Scientist: The target is a glycosyltransferase 2-like domain-containing protein from unclassified Lachnospiraceae.

Target sequence: MNEHKICFIICVNNNLFFEECVRYIHRLEVPDGVEVELLEIKGASSMTGGYNEGMHNSNAKYKVYMHQDAFLVNKYFISDIISIFQSDRNIGMIGLVGIQKLPESGLMWSGERVPGVYELEEGWERYRYDRKRDGLWEVEGIDGVLMATQYDIPWREDLFDGWDFYDLSQSFEMRKRGYRIVVPVHKQFWHQHDDKPVLSMWDYDKYRKRFIKEYFEK

Starting minibinder: SDVDMNKVAEYTQQEYDEYGADSEFVLIYKNPKSGNIWIFDIIIDEDEDGKIIITIDTELIPAN

Folding the sequences together gives this model.
Amino acid sequence: MNEHKICFIICVNNNLFFEECVRYIHRLEVPDGVEVELLEIKGASSMTGGYNEGMHNSNAKYKVYMHQDAFLVNKYFISDIISIFQSDRNIGMIGLVGIQKLPESGLMWSGERVPGVYELEEGWERYRYDRKRDGLWEVEGIDGVLMATQYDIPWREDLFDGWDFYDLSQSFEMRKRGYRIVVPVHKQFWHQHDDKPVLSMWDYDKYRKRFIKEYFEK
Amino acid sequence: SDVDMNKVAEYTQQEYDEYGADSEFVLIYKNPKSGNIWIFDIIIDEDEDGKIIITIDTELIPAN
């Protein structure tokens, strides 16, 4: 693994979203001696499959798996995530939004998320932070909008062969290996969703039940 | 205007009504016409006399 390299891995099916996303990536401050790589994964049949392809095609120690419509507005994002990983080799994954205690239902949105996230009117988002805490929230899972890693582990294509639960499964696979999953407490990692696709509730519930069986009933 | 500051005030009041003082939250607005992103880091504090103090740190991330 190249300890001086970070790779952004993005599954793409909308070039306009991707072009805007990439503009924010290109504006990031790059620390001295750090190489930045960007892998566009087209034609993936699942998120886990696309992310495995990207993971295997990069020797970067630091990998950032993110949505094509996420906009990184913290210009110090690269130095911030590398510093967090270097502070503790037991940190396996960093996210922008996570769940401290995942409910038995497997529904991330039915529990308490950190930071507190509210969708407001069109174009407006609100993030609630806990000023009494410094450093990092410990979480059981992170939202798939952005998932940064310092260790390669397989994405579970065998169970999550669609577009849902790749994030919670990867979080739990990291935790099974003894790694910490964290979300920075302070406003370092921003994202913006332009549109929300209409999600199939039937497909979501199928993967939710698979997740519960694999991680809660074993 | 590229961003409606009345909305910032409205959302700050909502945060205070729900959680009170000693809080921090962030508002992010992306203007659909300009593509600019506005970030408001808002701190709600209370001074020694019980007076509410609002601190807003604003950042503009231009589209281009």

Colleague: All the structures and outcomes here are computed predictions, and none has been checked by experiment.

Scientist: What does Val8→Pro/Val26→Thr/Gly35→Asp do to the binder?

Colleague: Val8, in the helix, rests on target Trp124. Val26, in the first strand, pairs its backbone with target Tyr127 and lies against Tyr129 and Lys187, while Gly35 grazes target Tyr24. The design is a poorer predicted binder, so the start remains the running best. Pro8 still meets Trp124 and Asp35 makes no lasting contact. Thr26 keeps the backbone bond but loses the packing. That loss may matter, as may a proline straining the helix.

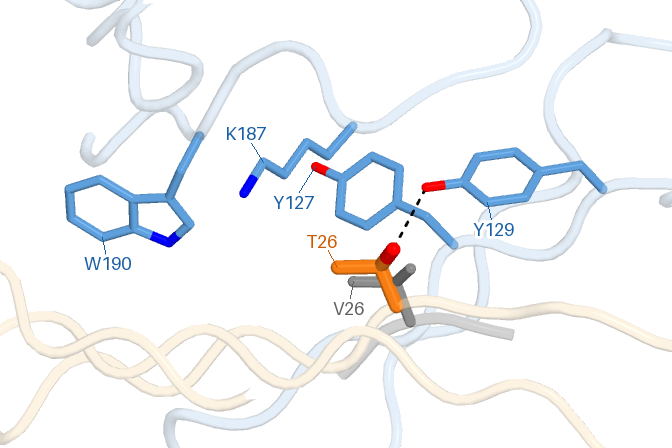
Val26→Thr near target Tyr127, Tyr129 and Lys187, with the old side chain gray, the new one orange and target residues blue. Only one of the repeated predictions is pictured each time, with dashes for its possible hydrogen bonds; a bond that most other predictions lack is treated as absent in the text.

Scientist: And Asp4→Pro/Phe25→Arg?

Colleague: Asp4, in the opening loop, only brushes target Trp124, and Phe25, in the first strand, lies against target Arg126. The pair is expected to hurt badly. No reliable bound arrangement emerges, so there are no new contacts to read. Putting an arginine beside the target's arginines could cause repulsion, though the proline may contribute.

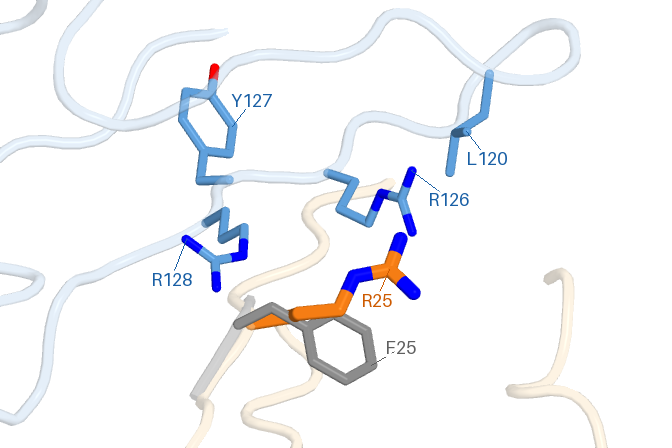
Phe25→Arg, overlaid on the earlier design's pose, near target Arg126 and Arg128.

Scientist: What about Tyr11→Ala/Asp41→Glu?

Colleague: Tyr11, in the helix, contacts target Leu120 and Trp124 and hydrogen-bonds to Glu121. Asp41, in the second strand, forms a salt bridge with target Lys187. Predicted binding is essentially unchanged, and neither substitution is kept. Ala11 just reaches target Arg126, and Glu41 skims Phe189. The original contacts vanish at no apparent cost, which suggests they contribute little.

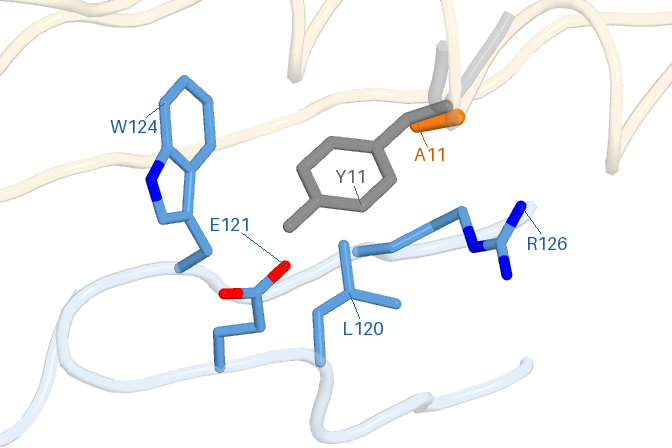
Tyr11→Ala near target Leu120, Glu121, Trp124 and Arg126.

Scientist: How does Glu24→His/Asp41→Ser fare?

Colleague: Glu24, in the first strand, bonds through its backbone to target Tyr129 and leans on Arg131, and Asp41 has its bridge to Lys187. This is expected to make little difference, so the start stays. His24 preserves both contacts, while Ser41 has no stable partner. The Lys187 bridge again looks dispensable, perhaps because water competes well for exposed charges.

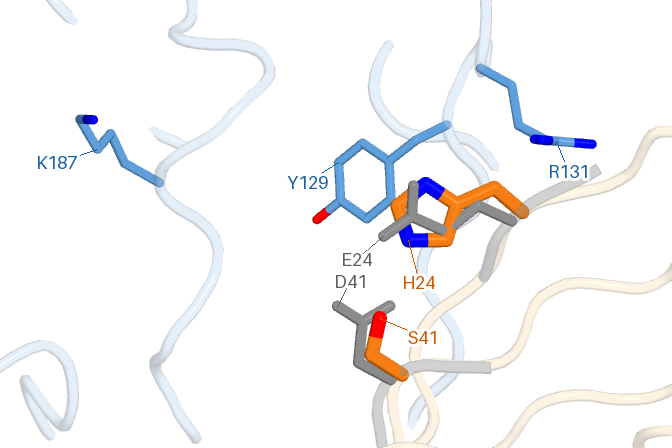
Glu24→His/Asp41→Ser near target Tyr129, Arg131 and Lys187.

Scientist: What happens with Ile28→Asn/Tyr29→Trp?

Colleague: Both are in the first strand. Ile28 pairs its backbone with target Glu125 and touches Tyr127 and Trp190, while Tyr29 covers target Gly123 and Trp124. The design is predicted to strengthen binding and becomes the running best. Asn28 keeps the pairing, adds hydrogen bonds to target Glu125 and Gln192, and meets Phe189. Trp29 keeps the packing and donates a hydrogen bond to the backbone of target Glu122. Binder Tyr11 loses its bond to Glu121. The new polar bonds plausibly anchor this end of the strand, but the credit can't be divided.

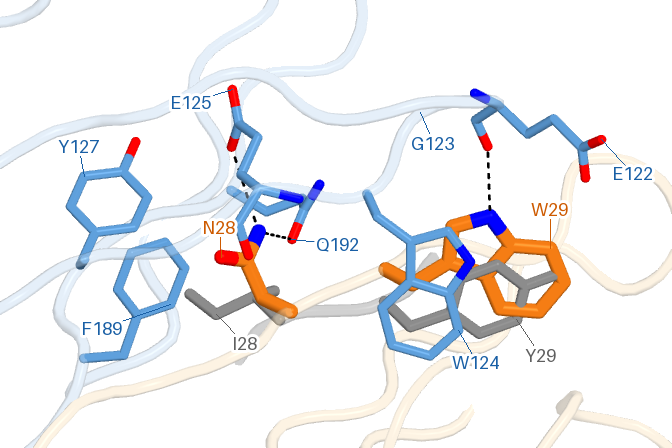
Ile28→Asn/Tyr29→Trp near target Glu122, Trp124, Glu125 and Gln192.

Scientist: On that background, what does Lys7→Asp/Tyr19→Glu do?

Colleague: In the helix, Lys7 forms a salt bridge with target Glu121 and touches Trp124. Tyr19 hydrogen-bonds to target Tyr118 and rests on Arg128. These substitutions are expected to hurt and are dropped. Asp7 hydrogen-bonds to Trp124, and both Glu19 and binder Glu18 gain salt bridges to Arg128. Those gains may not repay losing the tyrosine and placing an acid near target Glu121 and Glu122.

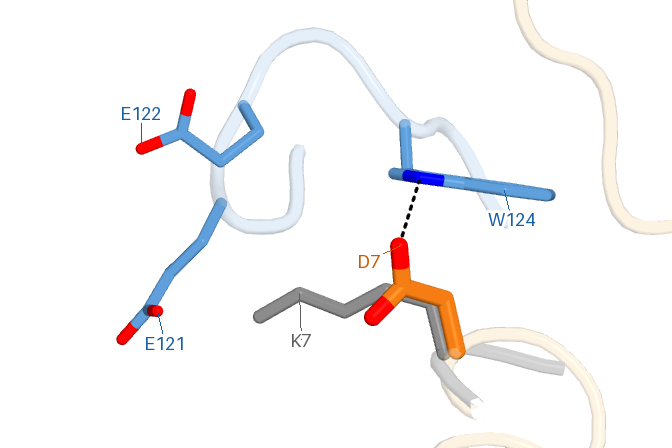
Lys7→Asp near target Glu121, Glu122 and Trp124.

Scientist: And Tyr19→Phe/Ile37→Thr?

Colleague: Tyr19 has those same contacts, and Ile37, in the second strand, sits against target Tyr24 and Phe71. This is a much poorer predicted binder, with no trustworthy placement on the target. Phenylalanine lacks the hydroxyl that bonds to Tyr118, and threonine brings a polar group to an aromatic patch. Either could be responsible.

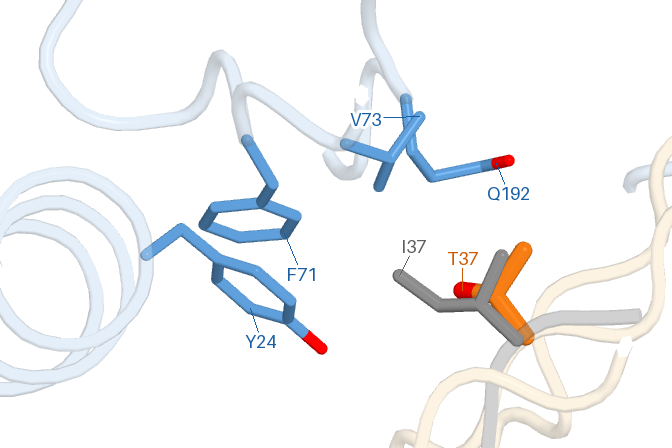
Ile37→Thr, overlaid on the earlier design's pose, near target Tyr24, Phe71 and Val73.

Scientist: What is the effect of Val3→Ala/Val8→Leu?

Colleague: Both valines, one in the opening loop and one in the helix, press against target Trp124. The pair is predicted to weaken binding and isn't kept. Ala3 loses steady contact, and Leu8 only grazes the ring despite being larger. The valines probably fit around that tryptophan more snugly.

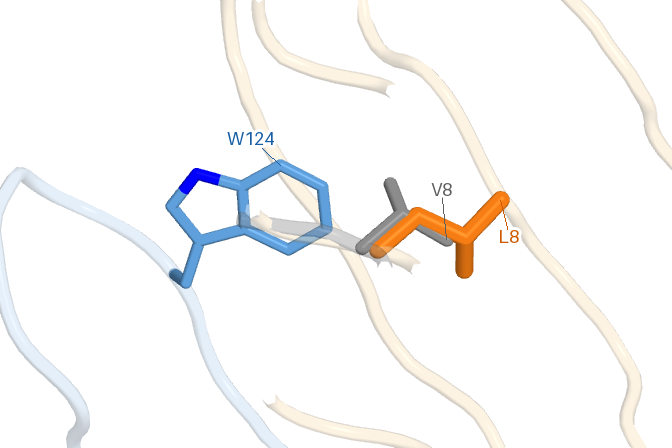
Val8→Leu beside target Trp124.

Scientist: What about Glu15→Val/Asn28→Phe?

Colleague: Glu15, in the helix, forms salt bridges with target Arg126 and Arg128, and Asn28 hydrogen-bonds to target Glu125 and Gln192. The result is a poorer predicted binder, so the running best stands. Val15 merely touches Arg126. Phe28 retains the backbone pairing and reaches target Trp190, but its side chain cannot replace asparagine's hydrogen bonds. Both sites trade matched polar partners for nonpolar contact, which likely explains the decline.

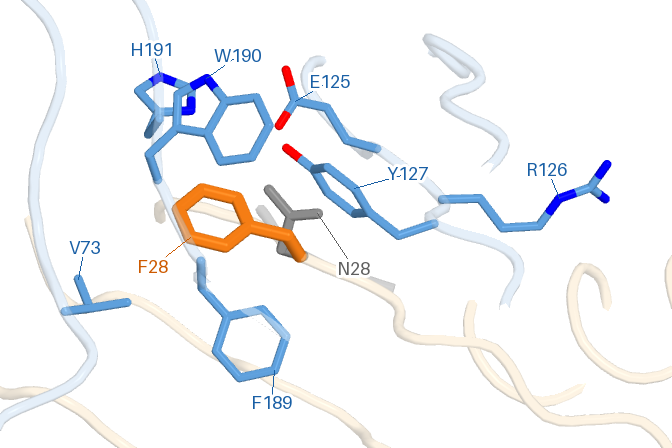
Asn28→Phe near target Glu125, Tyr127, Phe189 and Trp190.

Scientist: How does Ile39→Val/Asp45→Arg turn out?

Colleague: In the second strand, Ile39 lies against target Val73 and Phe189, and Asp45 forms a salt bridge with target Arg131. The design is expected to hurt severely, and its bound position is uncertain. Valine shortens a hydrophobic side chain, while arginine would face a like charge. The reversal is a natural suspect, but it isn't tested alone.

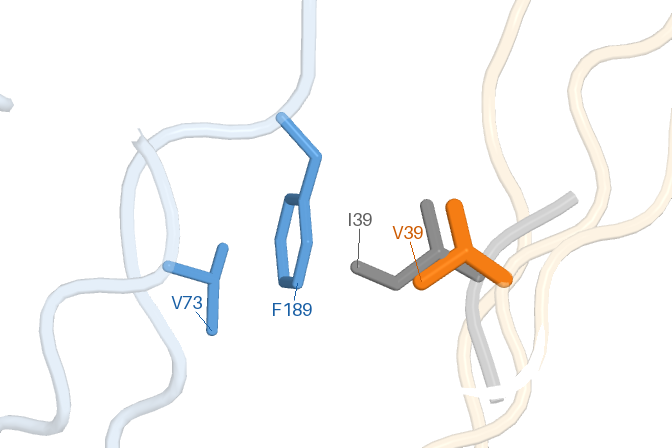
Ile39→Val, overlaid on the earlier design's pose, near target Val73 and Phe189.

Scientist: And Val3→Ile/Tyr11→Trp/Trp29→Met?

Colleague: All three original residues touch target Trp124. Tyr11 also meets Leu120, and Trp29 covers Gly123 and bonds to the Glu122 backbone. Together the substitutions are predicted to weaken binding greatly, leaving no dependable model of the complex. Methionine gives up both the flat ring and its hydrogen-bond donor, and the two larger side chains may crowd Trp124.

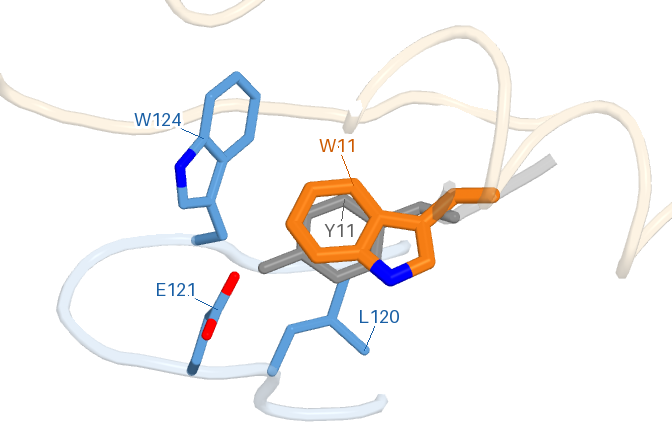
Tyr11→Trp, overlaid on the earlier design's pose, near target Leu120, Glu121 and Trp124.

Scientist: What does Ser23→Thr/Val26→Trp/Thr58→Ile do?

Colleague: Ser23, in the first strand, brushes target Arg131. Val26 pairs with target Tyr127 and now contacts Tyr129 and Phe189. Thr58, in the third strand, has no regular partner on the target. The design is a better predicted binder and takes over as the running best. Thr23 hydrogen-bonds to target Arg128, and Trp26 keeps the pairing while spreading across Tyr127, Tyr129 and Lys187. Ile58 stays off the interface. The broad ring and new bond may outweigh the losses: binder Asp22's bridges to Arg131 and Lys132, and Glu24's backbone bond to Tyr129.

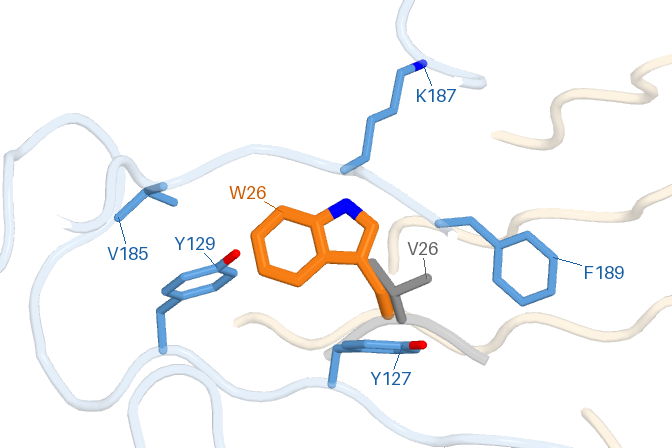
Val26→Trp near target Tyr127, Tyr129, Lys187 and Phe189.

Scientist: From there, what about Tyr11→Glu/Glu24→Ala?

Colleague: Tyr11 rests on target Leu120 and Trp124, and Glu24 now forms a salt bridge with target Arg133. The pair is expected to help, giving a new running best. Glu11 still touches Leu120 and gains a bridge to Arg126. Ala24 recovers the backbone bond to Tyr129 and tucks against it and Arg131. Binder Asp22 regains both bridges and Trp26 reaches target His186, though Lys7 loses its bridge to Glu121. The strand may be settling closer while the added acid complements Arg126.

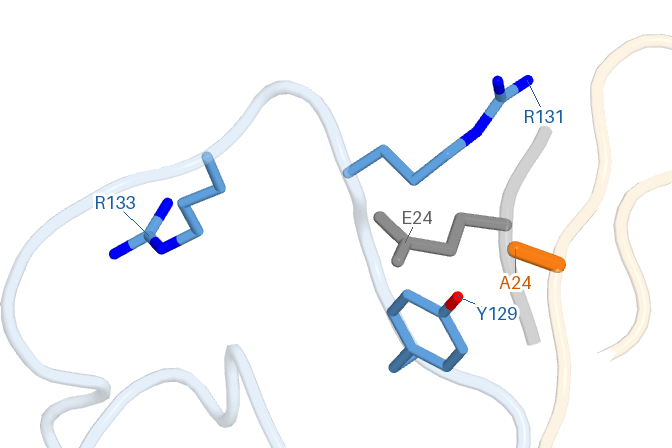
Glu24→Ala near target Tyr129, Arg131 and Arg133.

Scientist: What happens with Ala24→Leu/Leu27→Ala?

Colleague: Ala24 has the contacts just described, and Leu27, further along the strand, lies against target Trp124 and Arg126. This is a far poorer predicted binder and is set aside. Leu24 keeps the backbone bond and the Arg131 contact but no longer packs against Tyr129. Ala27 hardly reaches its neighbors, and binder Thr23 loses its bond to Arg128. Since position 24 accommodates glutamate and histidine in earlier designs, a gap left at 27 seems the likelier cause, though that isn't isolated.

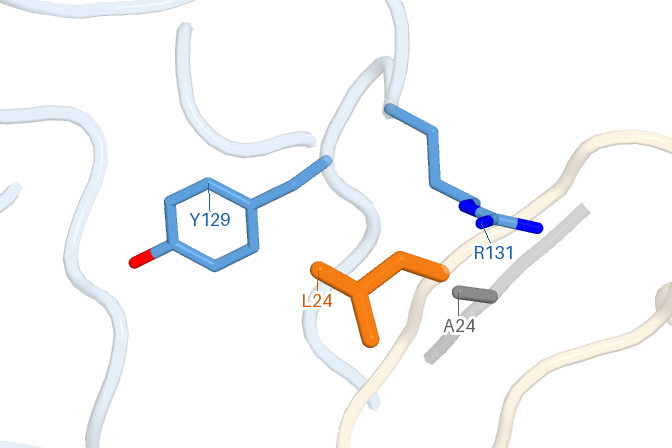
Ala24→Leu near target Tyr129 and Arg131.

Scientist: And Phe25→Pro/Leu27→Ala?

Colleague: Phe25 lies across target Arg126 and Arg128, next to Leu27 on Trp124 and Arg126. These substitutions are predicted to weaken binding sharply, and no convincing complex emerges. They strip two large side chains from one face of the strand, and proline may also distort the backbone that pairs with the target.

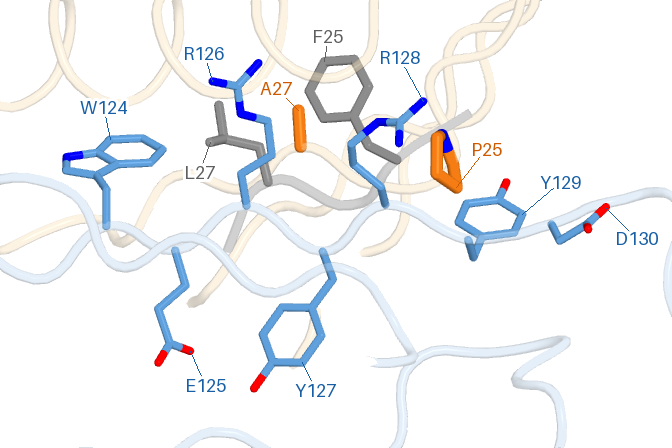
Phe25→Pro/Leu27→Ala, overlaid on the earlier design's pose, along target Trp124 to Asp130.

Scientist: Which design is best overall?

Colleague: The one carrying Tyr11→Glu/Ser23→Thr/Glu24→Ala/Val26→Trp/Ile28→Asn/Tyr29→Trp/Thr58→Ile. It is a far better predicted binder than the start, with a confidently modelled interface.

Final sequence: SDVDMNKVAEETQQEYDEYGADTAFWLNWKNPKSGNIWIFDIIIDEDEDGKIIITIDIELIPAN

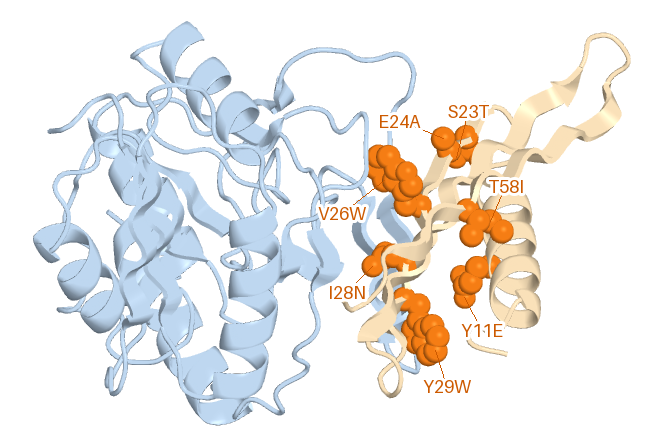
The whole final complex, with the target pale blue, the binder pale orange and side chains that differ from the start as orange spheres.

Scientist: So what does this target want from a binder?

Colleague: The predictions favor a strand whose backbone at positions 24, 26 and 28 pairs with target Tyr129, Tyr127 and Glu125. Along it, they favor alanine at 24, a broad aromatic at 26, asparagine at 28 for target Glu125 and Gln192, and tryptophan at 29 over Gly123 and Trp124. Binder Phe25 and Leu27 cover target Arg126, and Leu27 joins Val3 and Val8 around Trp124. Acids at binder positions 11, 15, 22 and 45 complement target Arg126, Arg128, Arg131 and Lys132. Binder Tyr19, Ile37 and Ile39 look worth keeping, while position 41 seems tolerant.

They disfavor positive charges facing those arginines, prolines in the helix or pairing strand, and shrinking the hydrophobic anchors. Extra salt bridges don't guarantee a gain. Because every design combines substitutions, each preference for a single position remains an inference.